# An antibody Fv against a bacterial antitoxin

## The starting design

The target is the antidote component of a bacterial toxin-antitoxin system, and the binder is an antibody Fv. All structures and binding outcomes described here are computed, not measured.

Target sequence: MTDWQDRISIDPNVCHGRPCIKGTRIWVSLIVDNLAEGISEQELLAAYPQLTIEDIRAALAYAAEMTRERIIPIPAKATGA

Starting design: VH: EVQLVESGGGLVQPGGSLRLSCAASEFTISSSGMSWVRQAPGKGLEWVSVIYSDGSTYYADSVKGRFTISRDNSKNTLYLQMNSLRAEDTGVYYCARRIIARLDYWGQGTLVTVSS VL: DIQMTQSPSSLSASVGDRVTITCQASQDVRFKLNWYQQKPGKAPKLLIFDISLLSTGVPSRFSASGSGTDFTFTISSLQPEDIATYYCHQLRTDRSTFGQGTRLEIK

Co-folded model of the target and the binder:
């Protein structure tokens, strides 16, 4: 019942096949991006009333699973320093 | 329902000052960001300023140094102090509530006319 | 600042037509791209936020999509009450910016 798999949908007709919170059109990546920018869970719940705290935790669990399956290259910053 | 009502617009000569007010109801203005957006006659929308819940403020380059955004939490009211007004500041001024990255509620606007 | 280029600047279409408006950002705005409707003499109204989420009460004929820098707003079947100017708006930066607007008329 608390498994993140029960709260995430991947449906071509919803969110263009990207992972979303089930029953909404809210992308998992939207939730993770906001948290990474310092938006609190409480702020997210206020701004997106259709979300529950369990949905936010499911988005994080999905992202954690993805990091176990994929490696995203980090570009060298030889010129950006 | 959230409501925002602007007031304080009017006719003013170049170099003059005005203070706009935006009275909020059905929410506490200190709990969110608040923005001013203006629209010159026949033109598009131009963002002017924002104040966040933590009190930090930002301004468009065109008004920086002349305009000051502020709020009075005891009156649940947002302000825009406009000094050194110029003809190009003419327009309708809207206040809007900023929730994360959207302006979800807007006031009706108040007209500011700057002309000699 | 992030420049928002909206096209077309004006558009005439018939009732029932599919209408498409585009918006291009000079930098990646992530999910922080919104669409506003402003009917003549009225304040702007939020239609779509976070690229594609419909605001409460907005009819399903309105939709939007895009990513990064390129965004599309669509009215699937134009209605007479859709006469308005439409604006895209990026709020990724504190110094947010609007597109110049698209004035939509019924022909």

Numbering runs sequentially along each chain, without an antibody numbering scheme.

In CDR-H3, heavy-chain Ile99 and Ile100 rest against the target's Ala47, and Arg102 hydrogen-bonds to that alanine's backbone. In CDR-L1, light-chain Arg30 and Lys32 form salt bridges with target Glu37, while Phe31 lies across target Trp27 and Leu30. In CDR-L2, light-chain Asp50 hydrogen-bonds to target Tyr48, Ile51 meets target Trp27, and Leu53 leans on target Arg25.

Each variant is compared with the parent, the best design up to that point.

## CDR-H3 and the light-chain loops

The first variant combines heavy-chain I100L with light-chain F31K. Ile100 sits in a nonpolar patch of target Ile39, Leu44 and Ala47, and Phe31 covers target Trp27, Ser29, Leu30 and Asp33. Predicted affinity falls sharply, and the model cannot place the binder reliably. A flexible, charged lysine may be a poor substitute for a ring on this largely hydrophobic surface, though the two swaps are tested together.

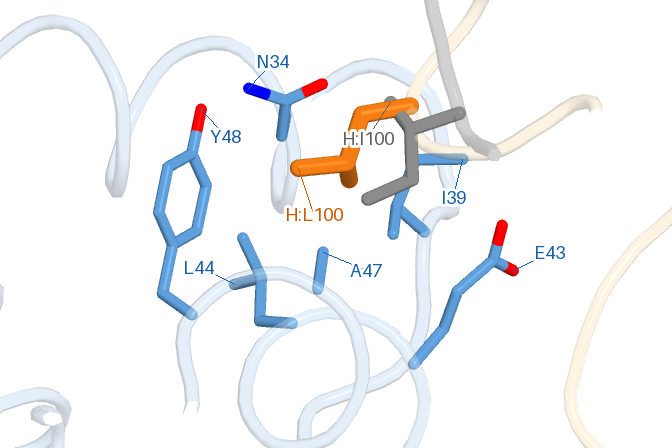
Heavy-chain I100L near target Ile39, Leu44 and Ala47, with the old side chain in gray, the new one in orange and target residues in blue. Only one of the repeated predictions is pictured each time, with dashes for its possible hydrogen bonds; the text follows the consensus of the predictions, so the two can differ.

The next variant replaces the same two residues, pairing heavy-chain I100L with light-chain F31H. Predicted binding is essentially unchanged, and the parent stays. Leu100 touches target Ile39, Ala47 and Tyr48, while His31 touches only target Leu30. Since these two variants differ only at light-chain 31, histidine suits that site much better than lysine, perhaps because it keeps a flat ring.

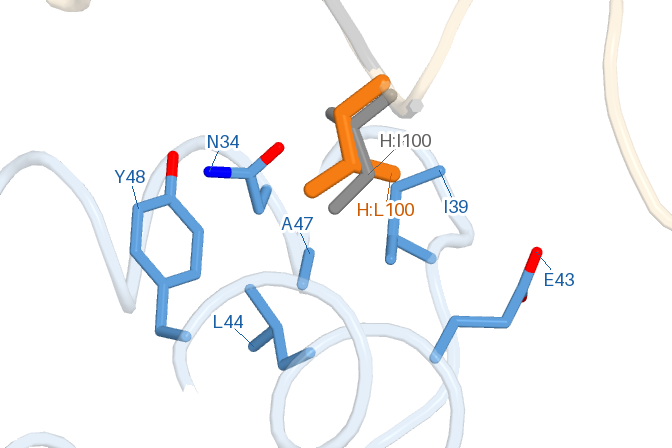
Heavy-chain I100L beside target Ile39, Leu44, Ala47 and Tyr48.

Heavy-chain R102E comes with light-chain F31I and L53E. These replace the arginine bonded to the backbone of target Ala47, the ring over target Trp27 and Leu30, and the leucine against target Arg25. Computed binding goes down steeply, with no dependable arrangement of the complex. Glutamate cannot donate arginine's hydrogen bond, and extra negative charge may be unwelcome on an acidic target, but no single swap can be blamed.

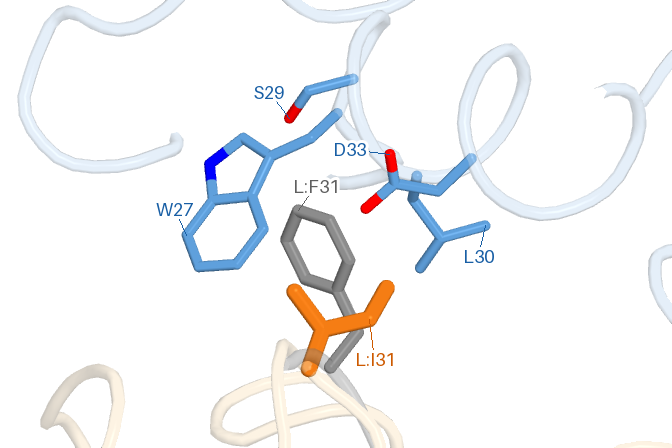
Light-chain F31I, with the variant laid onto the earlier design's pose, near target Trp27, Ser29, Leu30 and Asp33.

Light-chain R92K changes a CDR-L3 residue that has no persistent contact with the target. The variant is level with the parent by the score and is not kept. Lys92 also stays clear of the target, as might be expected of a like-charged exchange outside the interface.

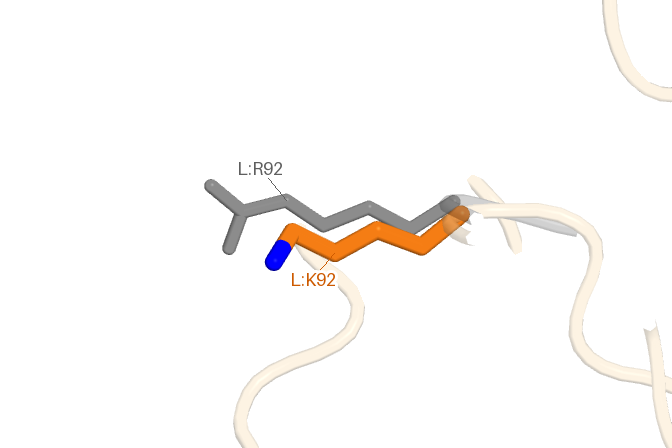
Light-chain R92K, with no target residue close enough to draw.

Heavy-chain I99L alters the side chain resting on target Ala47. The modelled interaction holds about steady, so the parent remains. Leu99 makes the same contact, suggesting that this small nonpolar spot accepts either branching pattern.

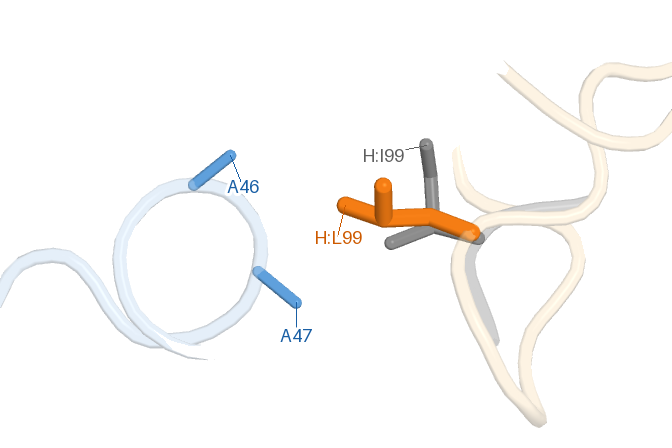
Heavy-chain I99L next to target Ala46 and Ala47.

## CDR-L1 and CDR-L2

Light-chain V29I, F31H and L54S arrive together. Val29 and Leu54 make no lasting target contact, whereas Phe31 spans target Trp27, Ser29, Leu30 and Asp33. Predicted binding is improved, and this variant becomes the parent. His31 lies against target Trp27 and Leu30, while Ile29 and Ser54 remain off the interface. The contacts do not explain the gain, which could come from any of the swaps, including through an effect on loop shape.

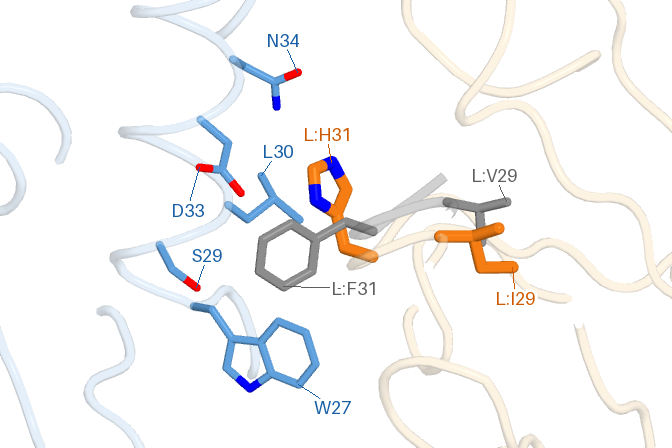
Light-chain F31H and V29I, shown with target Trp27, Ser29, Leu30 and Asp33.

Light-chain S52I replaces a small CDR-L2 residue that does not consistently reach the target. Predicted affinity rises, and the swap is carried forward. Ile52 nestles against target His16, Arg25 and Trp27, and its backbone hydrogen-bonds to Arg25. The larger side chain probably covers loop surface that serine leaves unused.

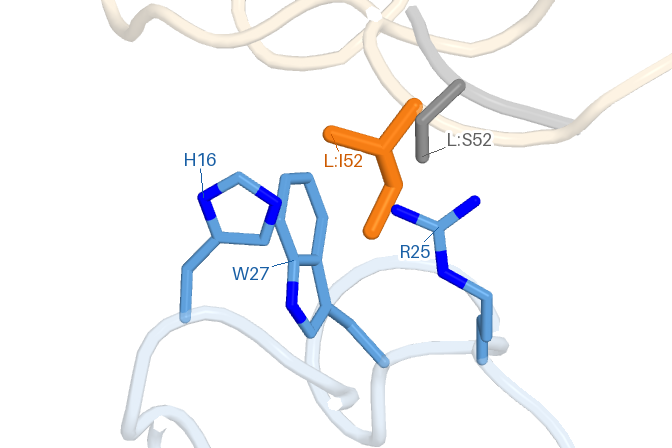
Light-chain S52I among target His16, Arg25 and Trp27.

## The CDR-H3 contact with target Ala47

Heavy-chain R102L removes the arginine that hydrogen-bonds to the backbone of target Ala47. The modelled interaction gets much weaker, and the swap is dropped. Leu102 finds no stable contact. Because this swap stands alone, it shows that the predictions depend on the arginine, probably for its reach and ability to donate a hydrogen bond. Glutamate, tried earlier, lacks both as well.

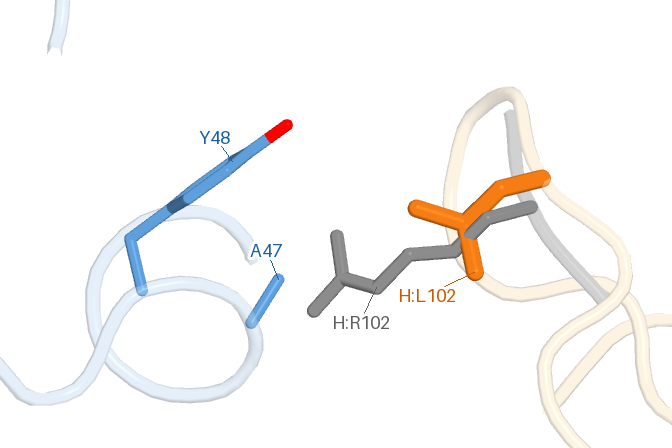
Heavy-chain R102L near target Ala47 and Tyr48.

## Around target Arg25 and Trp27

Light-chain I52R and L53G are made together. In the parent, Ile52 contacts target His16, Arg25 and Trp27, and Leu53 contacts target Arg25, Ile26 and Tyr48. The variant is far inferior by the score and is set aside.

The binder shifts position. Arg52 now meets target Trp27 and Leu30, hydrogen-bonds to Trp27 and Ser29, and forms a salt bridge with Asp33, while Gly53 only grazes the target. Heavy-chain Arg102 gains contact with target Tyr48, and light-chain Phe49 with target Leu30. However, light-chain His31 loses target Leu30, Ile51 loses target Trp27, and Asp50 loses its bond to target Tyr48. The new contacts apparently fail to repay the disruption of the old fit.

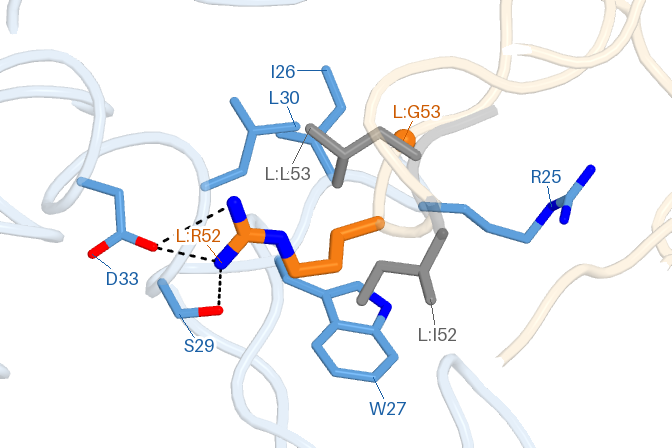
Light-chain I52R and L53G, with the old binder laid onto the new pose, near target Arg25, Trp27, Leu30 and Asp33.

Another variant carries light-chain H31R, K32R and I52Q. In this parent, His31 touches target Leu30, Lys32 pairs with target Glu37, and Ile52 lies among target His16, Arg25 and Trp27. Predicted binding is greatly reduced, so the parent is retained. Arg31 reaches target Trp27 and Leu30, and Arg32 keeps the salt bridge while adding a hydrogen bond to target Asn34. Gln52 touches only target Trp27, which light-chain Ile51 no longer contacts. A looser hold by CDR-L2 is a plausible cause, although the swaps cannot be separated.

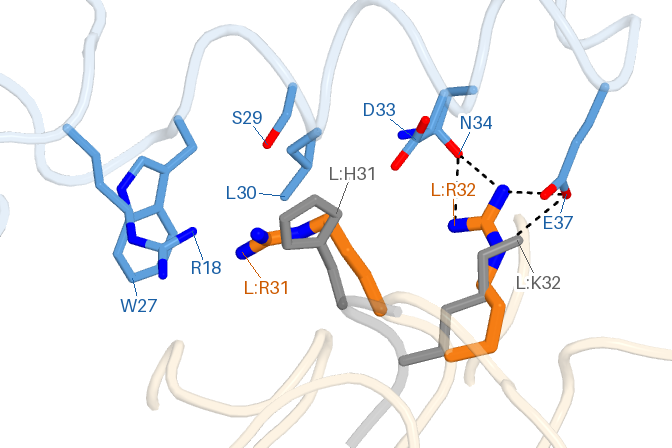
Light-chain H31R and K32R facing target Trp27, Leu30, Asn34 and Glu37.

Heavy-chain I99L is next paired with light-chain I52H. Ile99 rests on target Ala47, and Ile52 on target His16, Arg25 and Trp27. Computed binding goes up, and both swaps enter the parent. Leu99 keeps the alanine contact. His52 lies against target Arg25 and Trp27, retains the hydrogen bond from its own backbone, and adds bonds to Arg25, including to that residue's backbone. As I99L alone was neutral in an earlier parent, histidine is the likelier contributor, offering a flat surface and polar atoms in one ring.

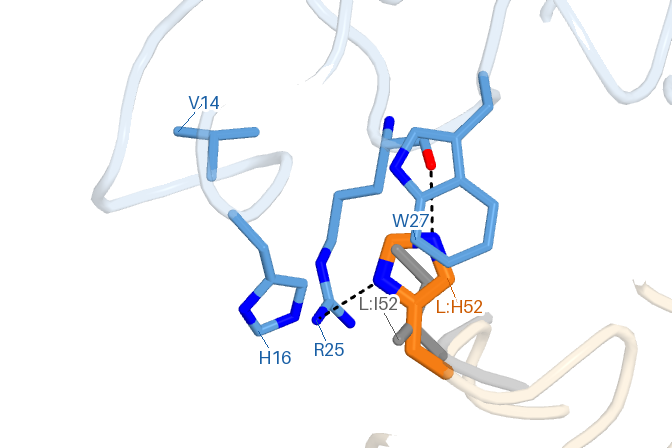
Light-chain I52H beside target His16, Arg25 and Trp27.

## Across both chains

Heavy-chain I100S joins light-chain H31A and L53F. Ile100 occupies the patch of target Ile39, Leu44 and Ala47, His31 covers target Trp27 and Leu30, and Leu53 adjoins target Arg25. Predicted affinity falls a long way, and the variant is discarded. Its placement is too uncertain to read contacts from. Shrinking two side chains may strip away nonpolar packing, and phenylalanine may crowd its site; either could account for the loss.

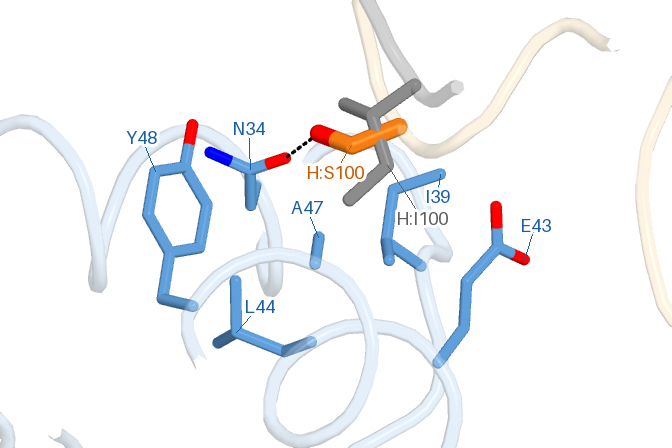
Heavy-chain I100S near target Ile39, Leu44 and Ala47.

Heavy-chain I29V trims a CDR-H1 residue with no regular target contact. Computed binding hardly moves, and the parent stands. Val29 is likewise away from the target, so the missing methyl group probably matters little to the interface.

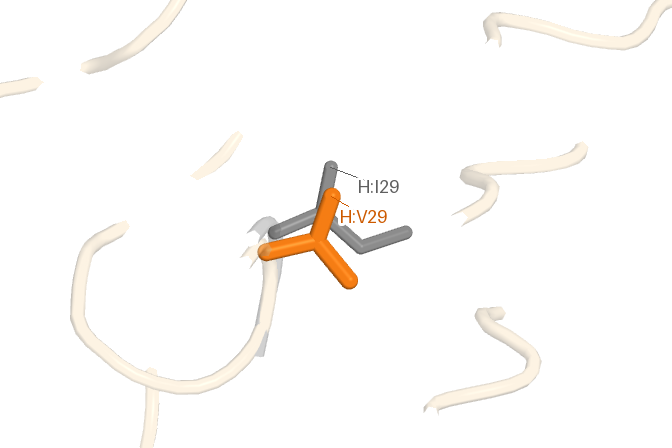
Heavy-chain I29V, with no target residue near enough to show.

## CDR-L2

Light-chain H52M replaces the ring that hydrogen-bonds to target Arg25 and lies against target Trp27. The modelled interaction gets weaker, so histidine stays. Met52 still touches both residues but makes none of the hydrogen bonds. Nonpolar contact helps here, as isoleucine showed, but it seems to work best alongside bonding to Arg25.

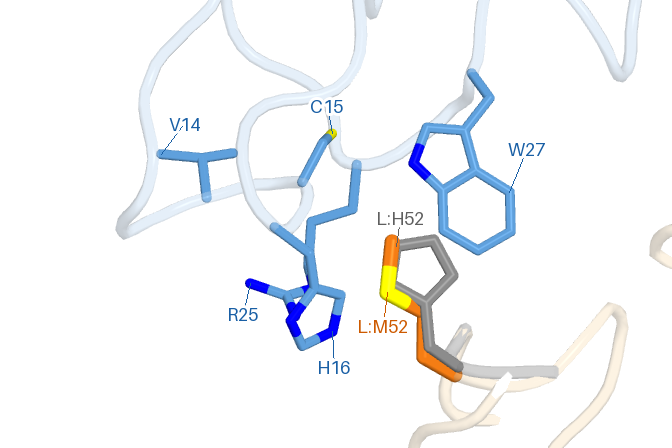
Light-chain H52M near target His16, Arg25 and Trp27.

Light-chain L53W enlarges the side chain that leans on target Arg25. Predicted binding is severely reduced, and the swap is rejected. No trustworthy binding geometry emerges, possibly because the bulky indole cannot fit. Glutamate, glycine and phenylalanine here also appeared in much poorer variants, though always with other swaps, which suggests a need for a medium-sized nonpolar residue.

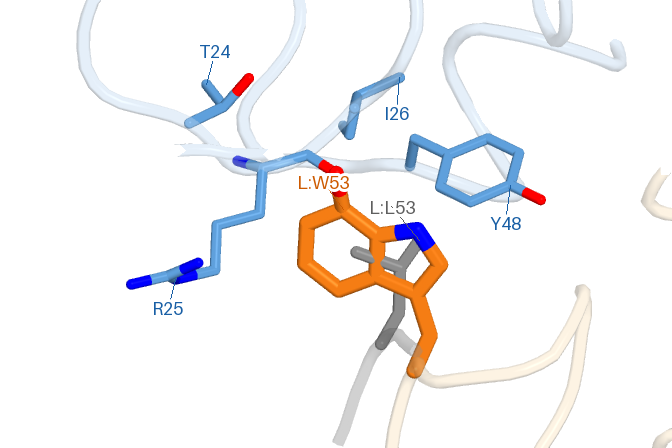
Light-chain L53W near target Arg25, Ile26 and Tyr48.

## The final design

The best design is the variant that introduced His52. Relative to the start, it carries heavy-chain I99L and light-chain V29I, F31H, S52H and L54S. It is far superior to the starting design by the score, and its interface is predicted with confidence.

Final design: VH: EVQLVESGGGLVQPGGSLRLSCAASEFTISSSGMSWVRQAPGKGLEWVSVIYSDGSTYYADSVKGRFTISRDNSKNTLYLQMNSLRAEDTGVYYCARRLIARLDYWGQGTLVTVSS VL: DIQMTQSPSSLSASVGDRVTITCQASQDIRHKLNWYQQKPGKAPKLLIFDIHLSSTGVPSRFSASGSGTDFTFTISSLQPEDIATYYCHQLRTDRSTFGQGTRLEIK

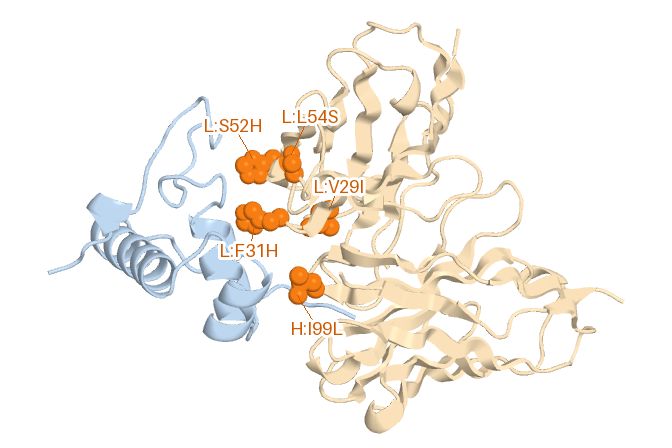
The whole final complex, with the target in pale blue, the binder in pale orange and side chains that differ from the start as orange spheres.

## What this target wants from a binder

At the target's Arg25 and Trp27 loop, the predictions favor a light-chain residue 52 that both packs and hydrogen-bonds, with histidine the best tried. Beside it, they favor keeping light-chain Leu53. Over target Trp27 and Leu30, they prefer a ring at light-chain 31, either histidine or phenylalanine.

In CDR-H3, they favor heavy-chain Arg102 for its bond to the backbone of target Ala47, with isoleucine or leucine at 99 and 100 for the adjacent nonpolar patch. The final model also retains light-chain Arg30 and Lys32 at target Glu37, Asp50 at target Tyr48 and Ile51 at target Trp27, though none is tested alone.

The predictions argue against replacing heavy-chain Arg102 with leucine, putting lysine at light-chain 31, or adding bulk at light-chain 53. They also disfavor variants that gain polar contacts elsewhere while loosening CDR-L2's hold on target Arg25 and Trp27.